Q: What surface of the target, small ribosomal subunit protein bS16 from the Bacteroidota/Chlorobiota group, does this 87-residue minibinder cover?

Target: MVKLRLRRMGRKKAPIYKIVAADSRARRDGRFIEAVGQYDPNVHPAKLELVEDRAMYWLKAGALPTVTVKNLLSGKGIMLKLHLSKKGADDAKIAAEFSKWESMQESKLQKMHDKKLRRKEKKKKAAEKPAESTATTPAAEQPAAEEQSA

Starting binder: DEEEIIEYYKRIIRMMIRIAKRMIKYLDQFLDEEEYEELKIQLQVIEEVFEEFEEEEDDEDEAEQLEDMIYMLKRLIRRFIKLIESQ

Structure prediction before any mutation:
Amino acid sequence: MVKLRLRRMGRKKAPIYKIVAADSRARRDGRFIEAVGQYDPNVHPAKLELVEDRAMYWLKAGALPTVTVKNLLSGKGIMLKLHLSKKGADDAKIAAEFSKWESMQESKLQKMHDKKLRRKEKKKKAAEKPAESTATTPAAEQPAAEEQSA
Amino acid sequence: DEEEIIEYYKRIIRMMIRIAKRMIKYLDQFLDEEEYEELKIQLQVIEEVFEEFEEEEDDEDEAEQLEDMIYMLKRLIRRFIKLIESQ
Repeated sequence: MVKLRLRRMGRKKAPIYKIVAADSRARRDGRFIEAVGQYDPNVHPAKLELVEDRAMYWLKAGALPTVTVKNLLSGKGIMLKLHLSKKGADDAKIAAEFSKWESMQESKLQKMHDKKLRRKEKKKKAAEKPAESTATTPAAEQPAAEEQSA
Repeated sequence: DEEEIIEYYKRIIRMMIRIAKRMIKYLDQFLDEEEYEELKIQLQVIEEVFEEFEEEEDDEDEAEQLEDMIYMLKRLIRRFIKLIESQ
């Protein structure tokens, strides 16, 4: 049975992980059939490179990705493309559905961004209240007027 | 003894992973989705590599591989601490 799994490469203290198709009986650091991608966590943001057509080939052939590899592929929409391909969608249909998926990801990010802004504003107001609930500045130059409202 | 050192490293790694999971769960409320997912995947990679290490009998460089995992976990936890302190 073939798995898609991570294989540690690179130098000590600077690991790079290849995503490989390998026989499930092979050791984790042993032989593999081919590399289908690379994950580099040493850069910011972490870099994920995929040989998409080879990853798709192995997935269609029934290769099982590990949980981490599946999550990496899902973040790039590969699992969506696989699903559509197995349902018989042609390349145009897959491209259309992938574009919809990308748009939904952008919309989710915008909603979460707005939510974080409200949380930051709420956190900022809470910090101002416990600290003193004051715009301290003008009164602080002379004897601090602690009576300013929060 | 080297067997005792190896078991000690494994115990440290399990503890560090548990701590890192608690820290990233706390950080979820403060991080952008992209940064949270990036850090979550970095931890998942280390955890998966360690689990596969435990499932297979290694006869070469076991202590060195475990020390490398400890180094990577220290780096990640250090980053988590800085992120928590900046909140």

A: It covers a strand surface that includes Leu6, Tyr17 and Tyr39, neighbouring loops rich in arginine and lysine, and helical stretches around Thr68 and Leu109. The structures and binding effects here are computed, not measured, and may be mistaken.

Q: In the binder's loop, what does Glu56 to Gln do?

A: Glu56 lies against target Arg27 and Arg28, forming a salt bridge with Arg28. The mutation is predicted to be tolerated. Gln keeps the packing and a hydrogen bond to the Arg28 backbone, so the charge seems dispensable. The parent sequence, meaning the best so far, stays unchanged.

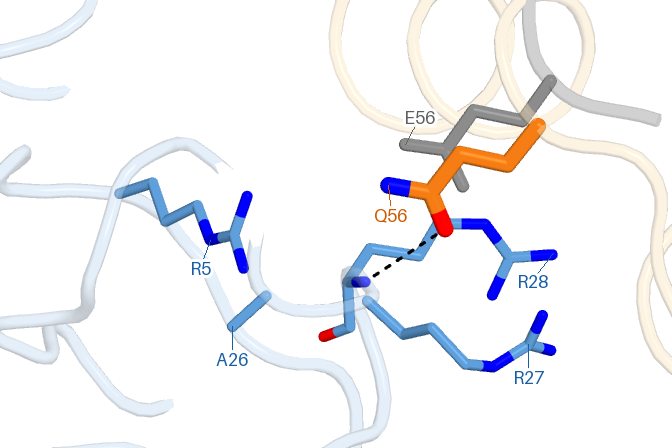
Glu56 to Gln near Arg27 and Arg28, with the old side chain gray, the new one orange and target residues blue. Only one of the repeated predictions is pictured each time, with dashes for its possible hydrogen bonds; the text follows the consensus of the predictions, so the two can differ.

Q: And Lys25 to Glu, in helix 1?

A: Lys25 has no lasting target contact. The variant outperforms in silico and becomes the parent sequence. Glu25 makes none either, though binder Val45 gains packing on target Thr68. Extra negative charge may suit this basic target from a distance.

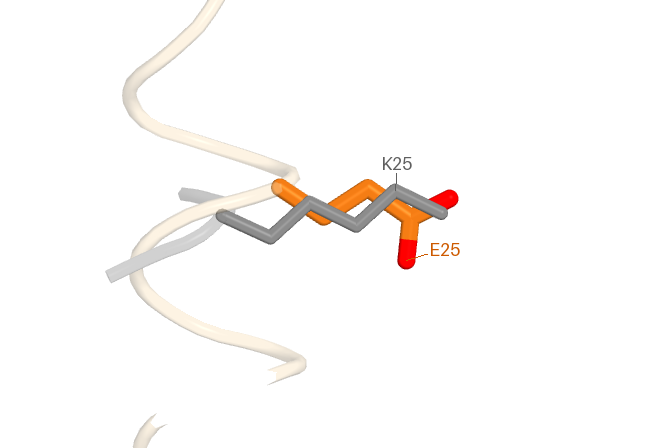
Lys25 to Glu, with no target residue close enough to draw.

Q: What about Glu33 to Pro with Ile41 to Met, both in helix 2?

A: In the parent sequence, Glu33 pairs with target Lys108, and Ile41 rests on Tyr39 and Leu72. The modelled interface improves, and both mutations are carried forward. Pro33 meets target Leu109, Met112 and His113, while Met41 adds Asn71. Binder Asp28 also gains a salt bridge with target Lys116. This variant cannot apportion the credit.

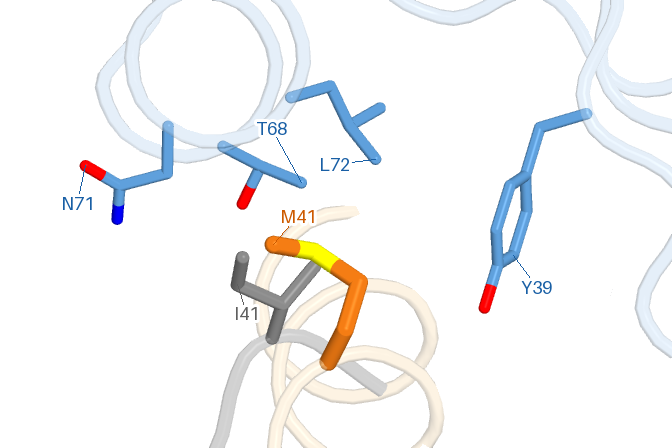
Ile41 to Met beside target Tyr39, Asn71 and Leu72.

Q: Tyr71 to Gln, in helix 3?

A: Tyr71 leans on target Lys13. The mutation is expected to reduce affinity. Gln loses that contact, probably because it lacks a broad ring for the lysine's carbon chain to lie against.

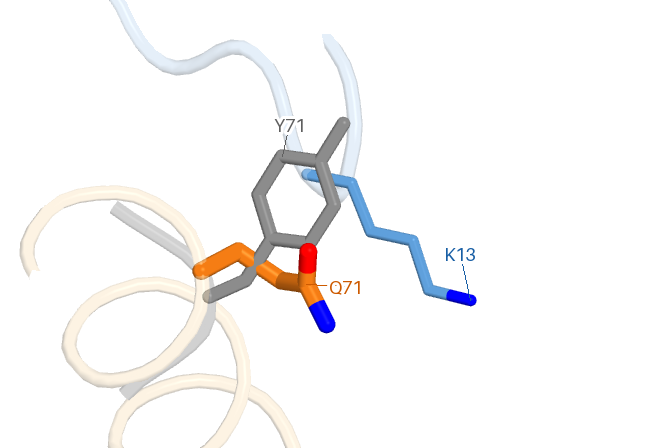
Tyr71 to Gln next to target Lys13.

Q: How does Asp68 to Lys fare, in the same helix?

A: Asp68 forms a salt bridge with target Arg8 and a hydrogen bond to the Lys13 backbone. The change is predicted to destabilize the complex severely. Lys loses both and puts a positive charge beside Arg8, likely turning attraction into repulsion.

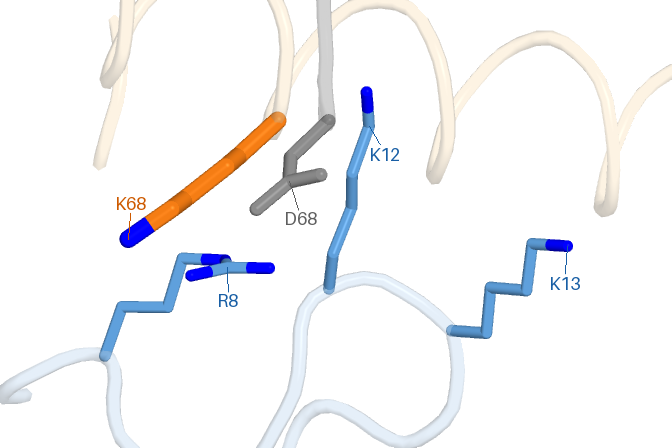
Asp68 to Lys among target Arg8, Lys12 and Lys13.

Q: Val45 to Ala in helix 2, together with Glu56 to Gly?

A: Val45 sits on target Leu6, Tyr17 and Tyr39, while Glu56 engages Arg27 and Arg28. This variant underperforms in silico. Ala reaches only Tyr17, and Gly merely grazes Arg28. Either loss could contribute, as could glycine loosening the loop.

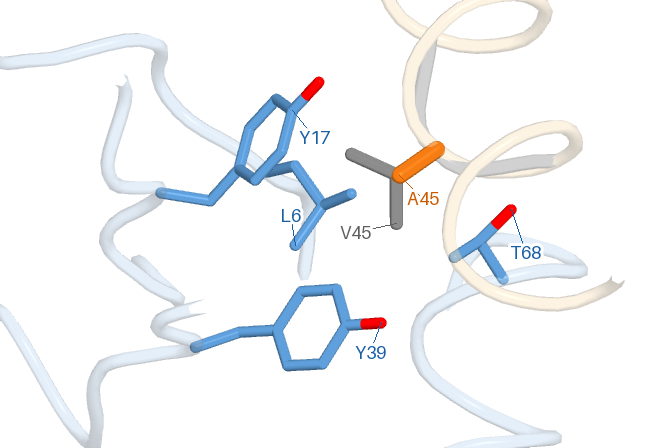
Val45 to Ala near target Leu6, Tyr17 and Tyr39, with the old binder laid onto the new pose.

Q: Glu48 to Tyr, further along helix 2?

A: Glu48 hydrogen-bonds to target Thr66 and Thr68, including the Thr68 backbone. The modelled interface deteriorates. Tyr lies against Val67 and Thr68 without those bonds, suggesting that bulk cannot replace them.

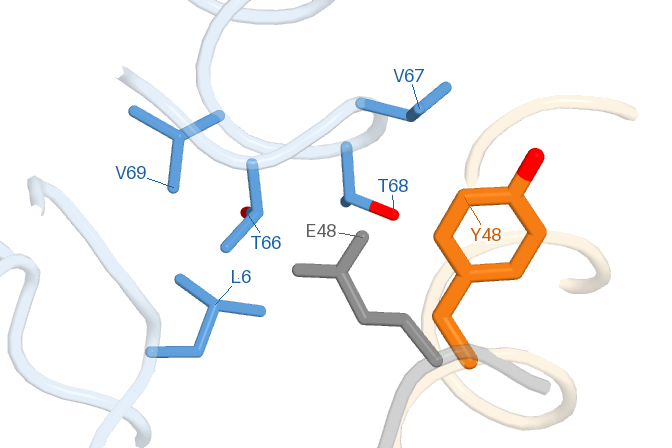
Glu48 to Tyr by target Thr66, Val67 and Thr68.

Q: What if Pro33 goes back to Glu?

A: Pro33 nestles against target Leu109, Met112 and His113. The reversal is predicted to be damaging. Glu touches only Met112, and the binder's backbone hydrogen bonds to target Lys116 disappear. Proline thus seems to help in its own right, perhaps by fixing the start of helix 2.

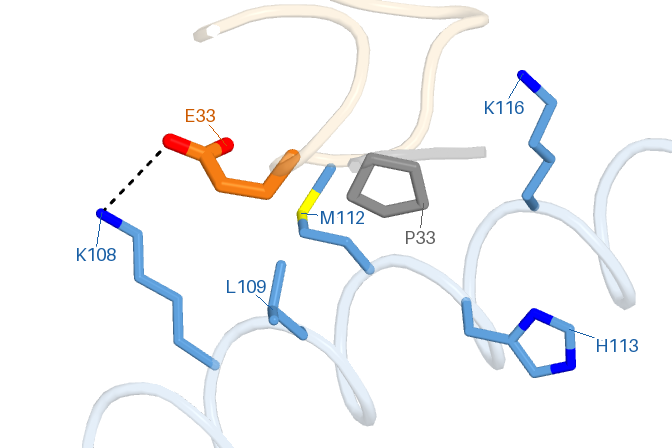
Pro33 to Glu facing target Leu109, Met112, His113 and Lys116.

Q: Glu38 to Tyr, also in helix 2?

A: Glu38 contacts target Pro45 and Ala46, hydrogen-bonding to the Ala46 backbone. Predicted affinity is essentially unchanged, and the mutation is not kept. Tyr bonds to the backbone of target Pro41 and Val43 instead, which may compensate.

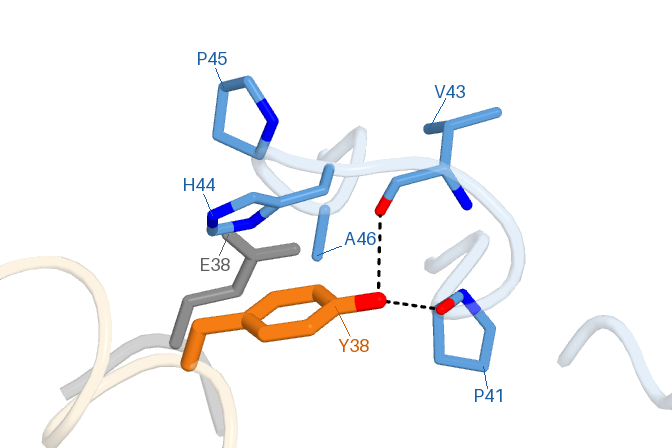
Glu38 to Tyr along the target loop from Pro41 to Ala46.

Q: Glu48 to Ser?

A: Glu48 spans target Thr66 and Thr68. The variant is expected to reduce affinity sharply. Ser only rests on Thr68, apparently too short to make the hydrogen bonds.

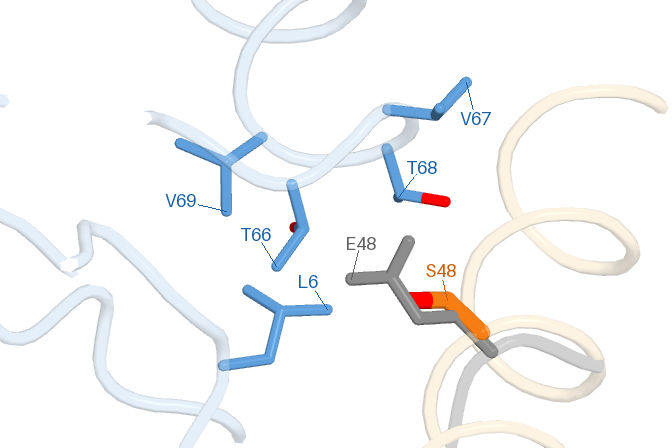
Glu48 to Ser near target Thr66 and Thr68.

Q: Glu38 to Asp?

A: Glu38 holds the target loop at Pro45 and Ala46. The mutation is predicted to stabilize the complex and joins the parent sequence. Asp keeps the Pro45 contact and the Ala46 backbone bond. Nothing new explains the gain, though a shorter side chain may give up less freedom in making that bond.

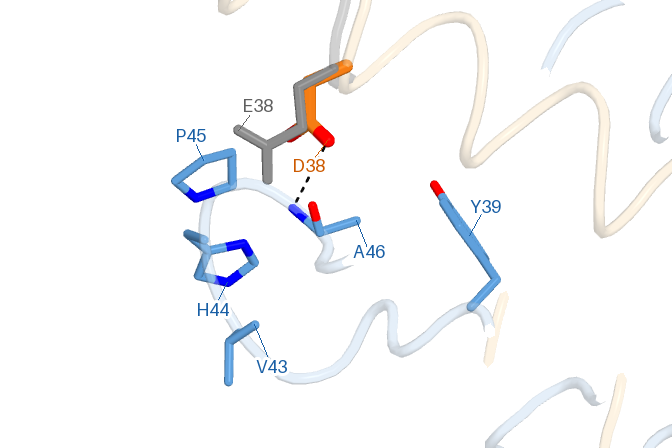
Glu38 to Asp beside target Pro45 and Ala46.

Q: Glu48 to Gln?

A: Glu48 bonds to both target threonines through its carboxylate. The variant underperforms in silico. Gln retains the bonds to Thr68 but loses Thr66, so matching glutamate's length seems insufficient without its second acceptor oxygen.

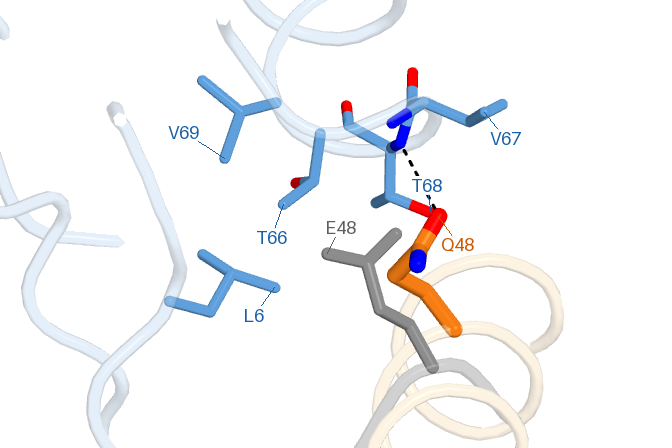
Glu48 to Gln by target Thr66 and Thr68.

Q: Glu48 to Asp, combined with Arg79 to Ser in helix 3?

A: Glu48 grips the same threonines, and Arg79 packs against and hydrogen-bonds to target His44. The modelled interface deteriorates markedly. Asp touches Thr68 without bonding, and Ser loses His44. Both probably lack reach, but their effects cannot be separated.

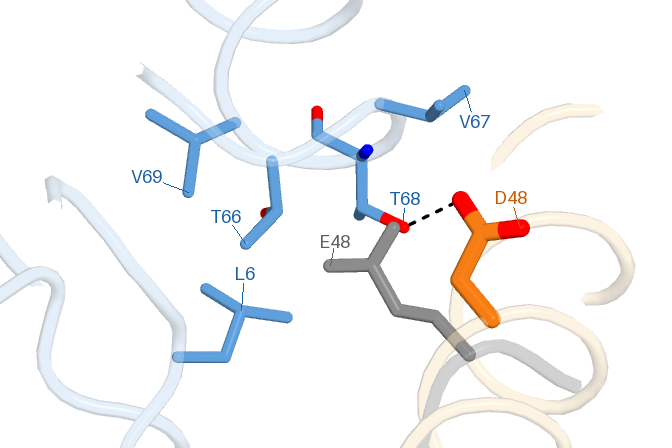
Glu48 to Asp near target Thr66 and Thr68.

Q: Glu48 to Pro, with Glu64 to Asp in helix 3?

A: Glu48 again starts on the threonines, while Glu64 lies along target Lys12 in a salt bridge. The pair is predicted to be highly damaging. Asp keeps the salt bridge but not the packing, Pro touches only target Val67, and the binder shifts position. Lost hydrogen bonds and a proline straining helix 2 are plausible causes, though neither mutation is isolated.

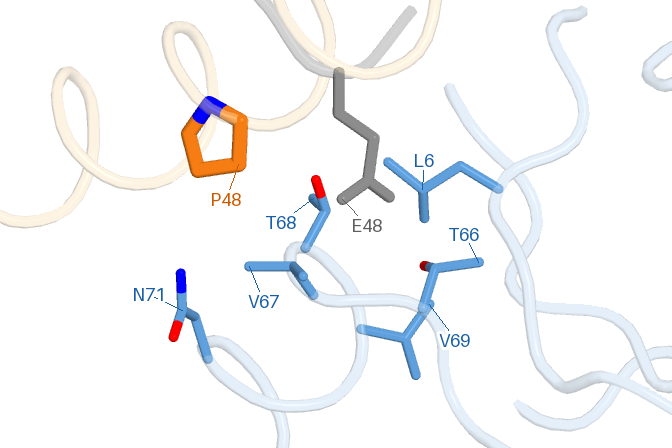
Glu48 to Pro near target Thr66, Val67 and Thr68.

Q: Gln44 to Met, in helix 2?

A: Gln44 hydrogen-bonds to target Thr68 and Asn71. The mutation is predicted to be tolerated, with no gain, so Gln stays. Met lies against both residues, suggesting that packing can stand in for polar bonds here.

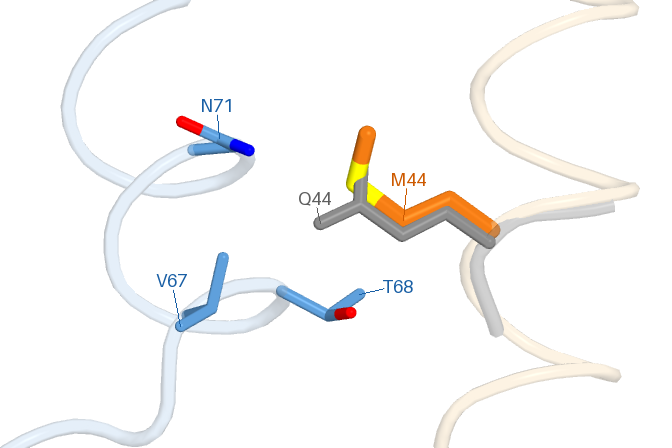
Gln44 to Met beside target Thr68 and Asn71.

Q: Gln29 to Glu in helix 1, with Val45 to Ala?

A: Gln29 only brushes target Lys116 and Lys123, and Val45 covers Leu6, Tyr17 and Tyr39. The variant performs about as well in silico, and neither mutation is kept. Glu gains a salt bridge with Lys123, while Ala retains only Tyr17. The effects may cancel, or both may be small.

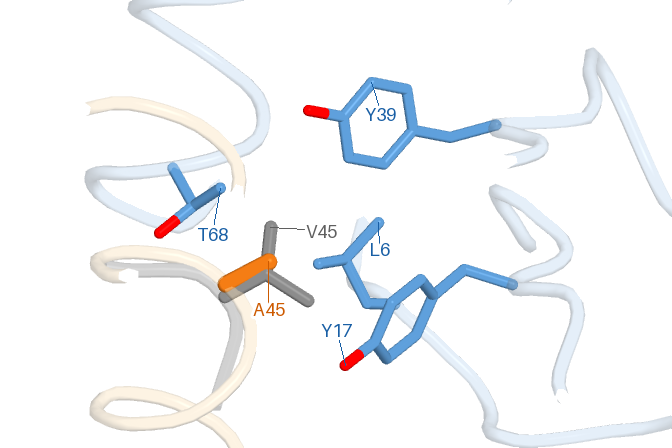
Val45 to Ala facing target Leu6, Tyr17 and Tyr39.

Q: Gln29 to Glu again, with Glu37 to Tyr in helix 2?

A: Gln29 is at the fringe of those lysines, and Glu37 has no persistent target partner. Expected affinity stays about level, so the parent sequence stands. Glu29 pairs with Lys123 again, and Tyr37 settles on target Leu109 and Met112. Added contacts at this edge apparently bring little.

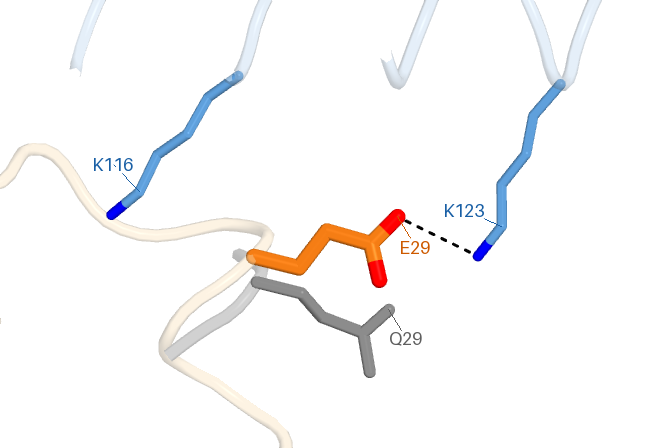
Gln29 to Glu near target Lys116 and Lys123.

Q: Asp38 to Ile?

A: Asp38 touches target Pro45 and bonds to the Ala46 backbone. The change is predicted to destabilize the complex. Ile keeps the Pro45 contact, but its side chain cannot hydrogen-bond, which likely accounts for the loss.

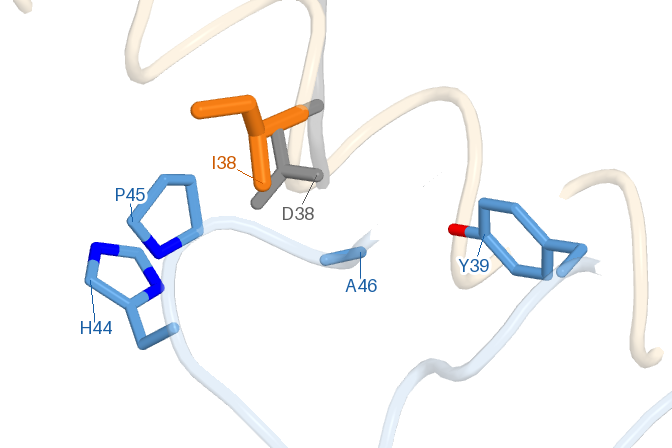
Asp38 to Ile by target Pro45 and Ala46.

Q: Asp38 to Val?

A: Asp38 has those same partners, Pro45 and Ala46. The mutation is expected to reduce affinity greatly. Val makes no stable target contact, and binder Arg75 and Arg79 lose their hydrogen bonds to target Asn42 and His44. The hold on this whole loop seems to loosen.

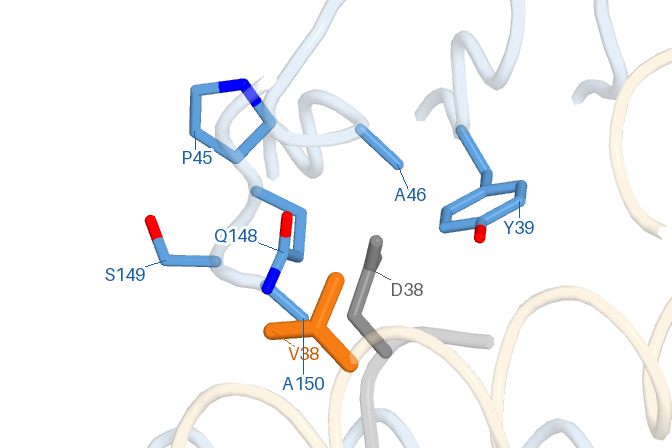
Asp38 to Val near target Tyr39, Pro45 and Ala46.

Q: Which design comes out best overall?

A: The one carrying Lys25 to Glu, Glu33 to Pro, Glu38 to Asp and Ile41 to Met. It far outperforms the starting binder in silico, and its interface is predicted with confidence.

Final binder: DEEEIIEYYKRIIRMMIRIAKRMIEYLDQFLDPEEYEDLKMQLQVIEEVFEEFEEEEDDEDEAEQLEDMIYMLKRLIRRFIKLIESQ

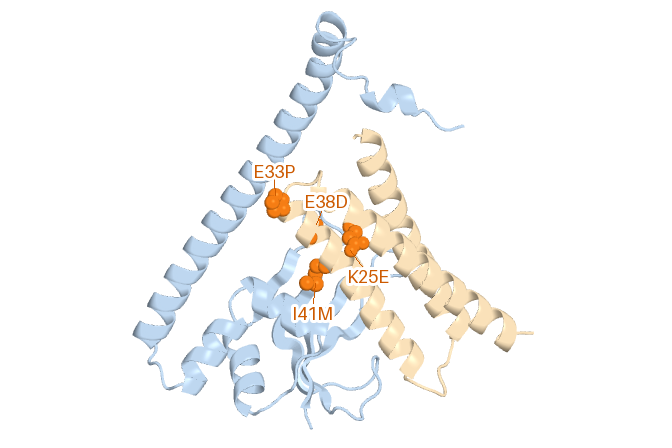
The final complex, with the target pale blue, the binder pale orange and side chains that differ from the start as orange spheres.

Q: What does this target want from a binder?

A: The predictions favor Glu48 against target Thr66 and Thr68, and Asp68 against Arg8. Position 38 does best as Asp, although Glu and Tyr also bond to the target loop's backbone. Pro33 suits the target helix around Met112, and Tyr71 suits Lys13. Met41 and Val45 supply hydrophobic packing around Tyr39, though neither is tested alone. Glu is favored over Lys at position 25, while position 44 accepts Met and position 56 accepts Gln.

The modelled results argue against a positive charge beside target Arg8, purely hydrophobic side chains at binder position 38, and replacing Glu48 with anything shorter, bulkier or uncharged.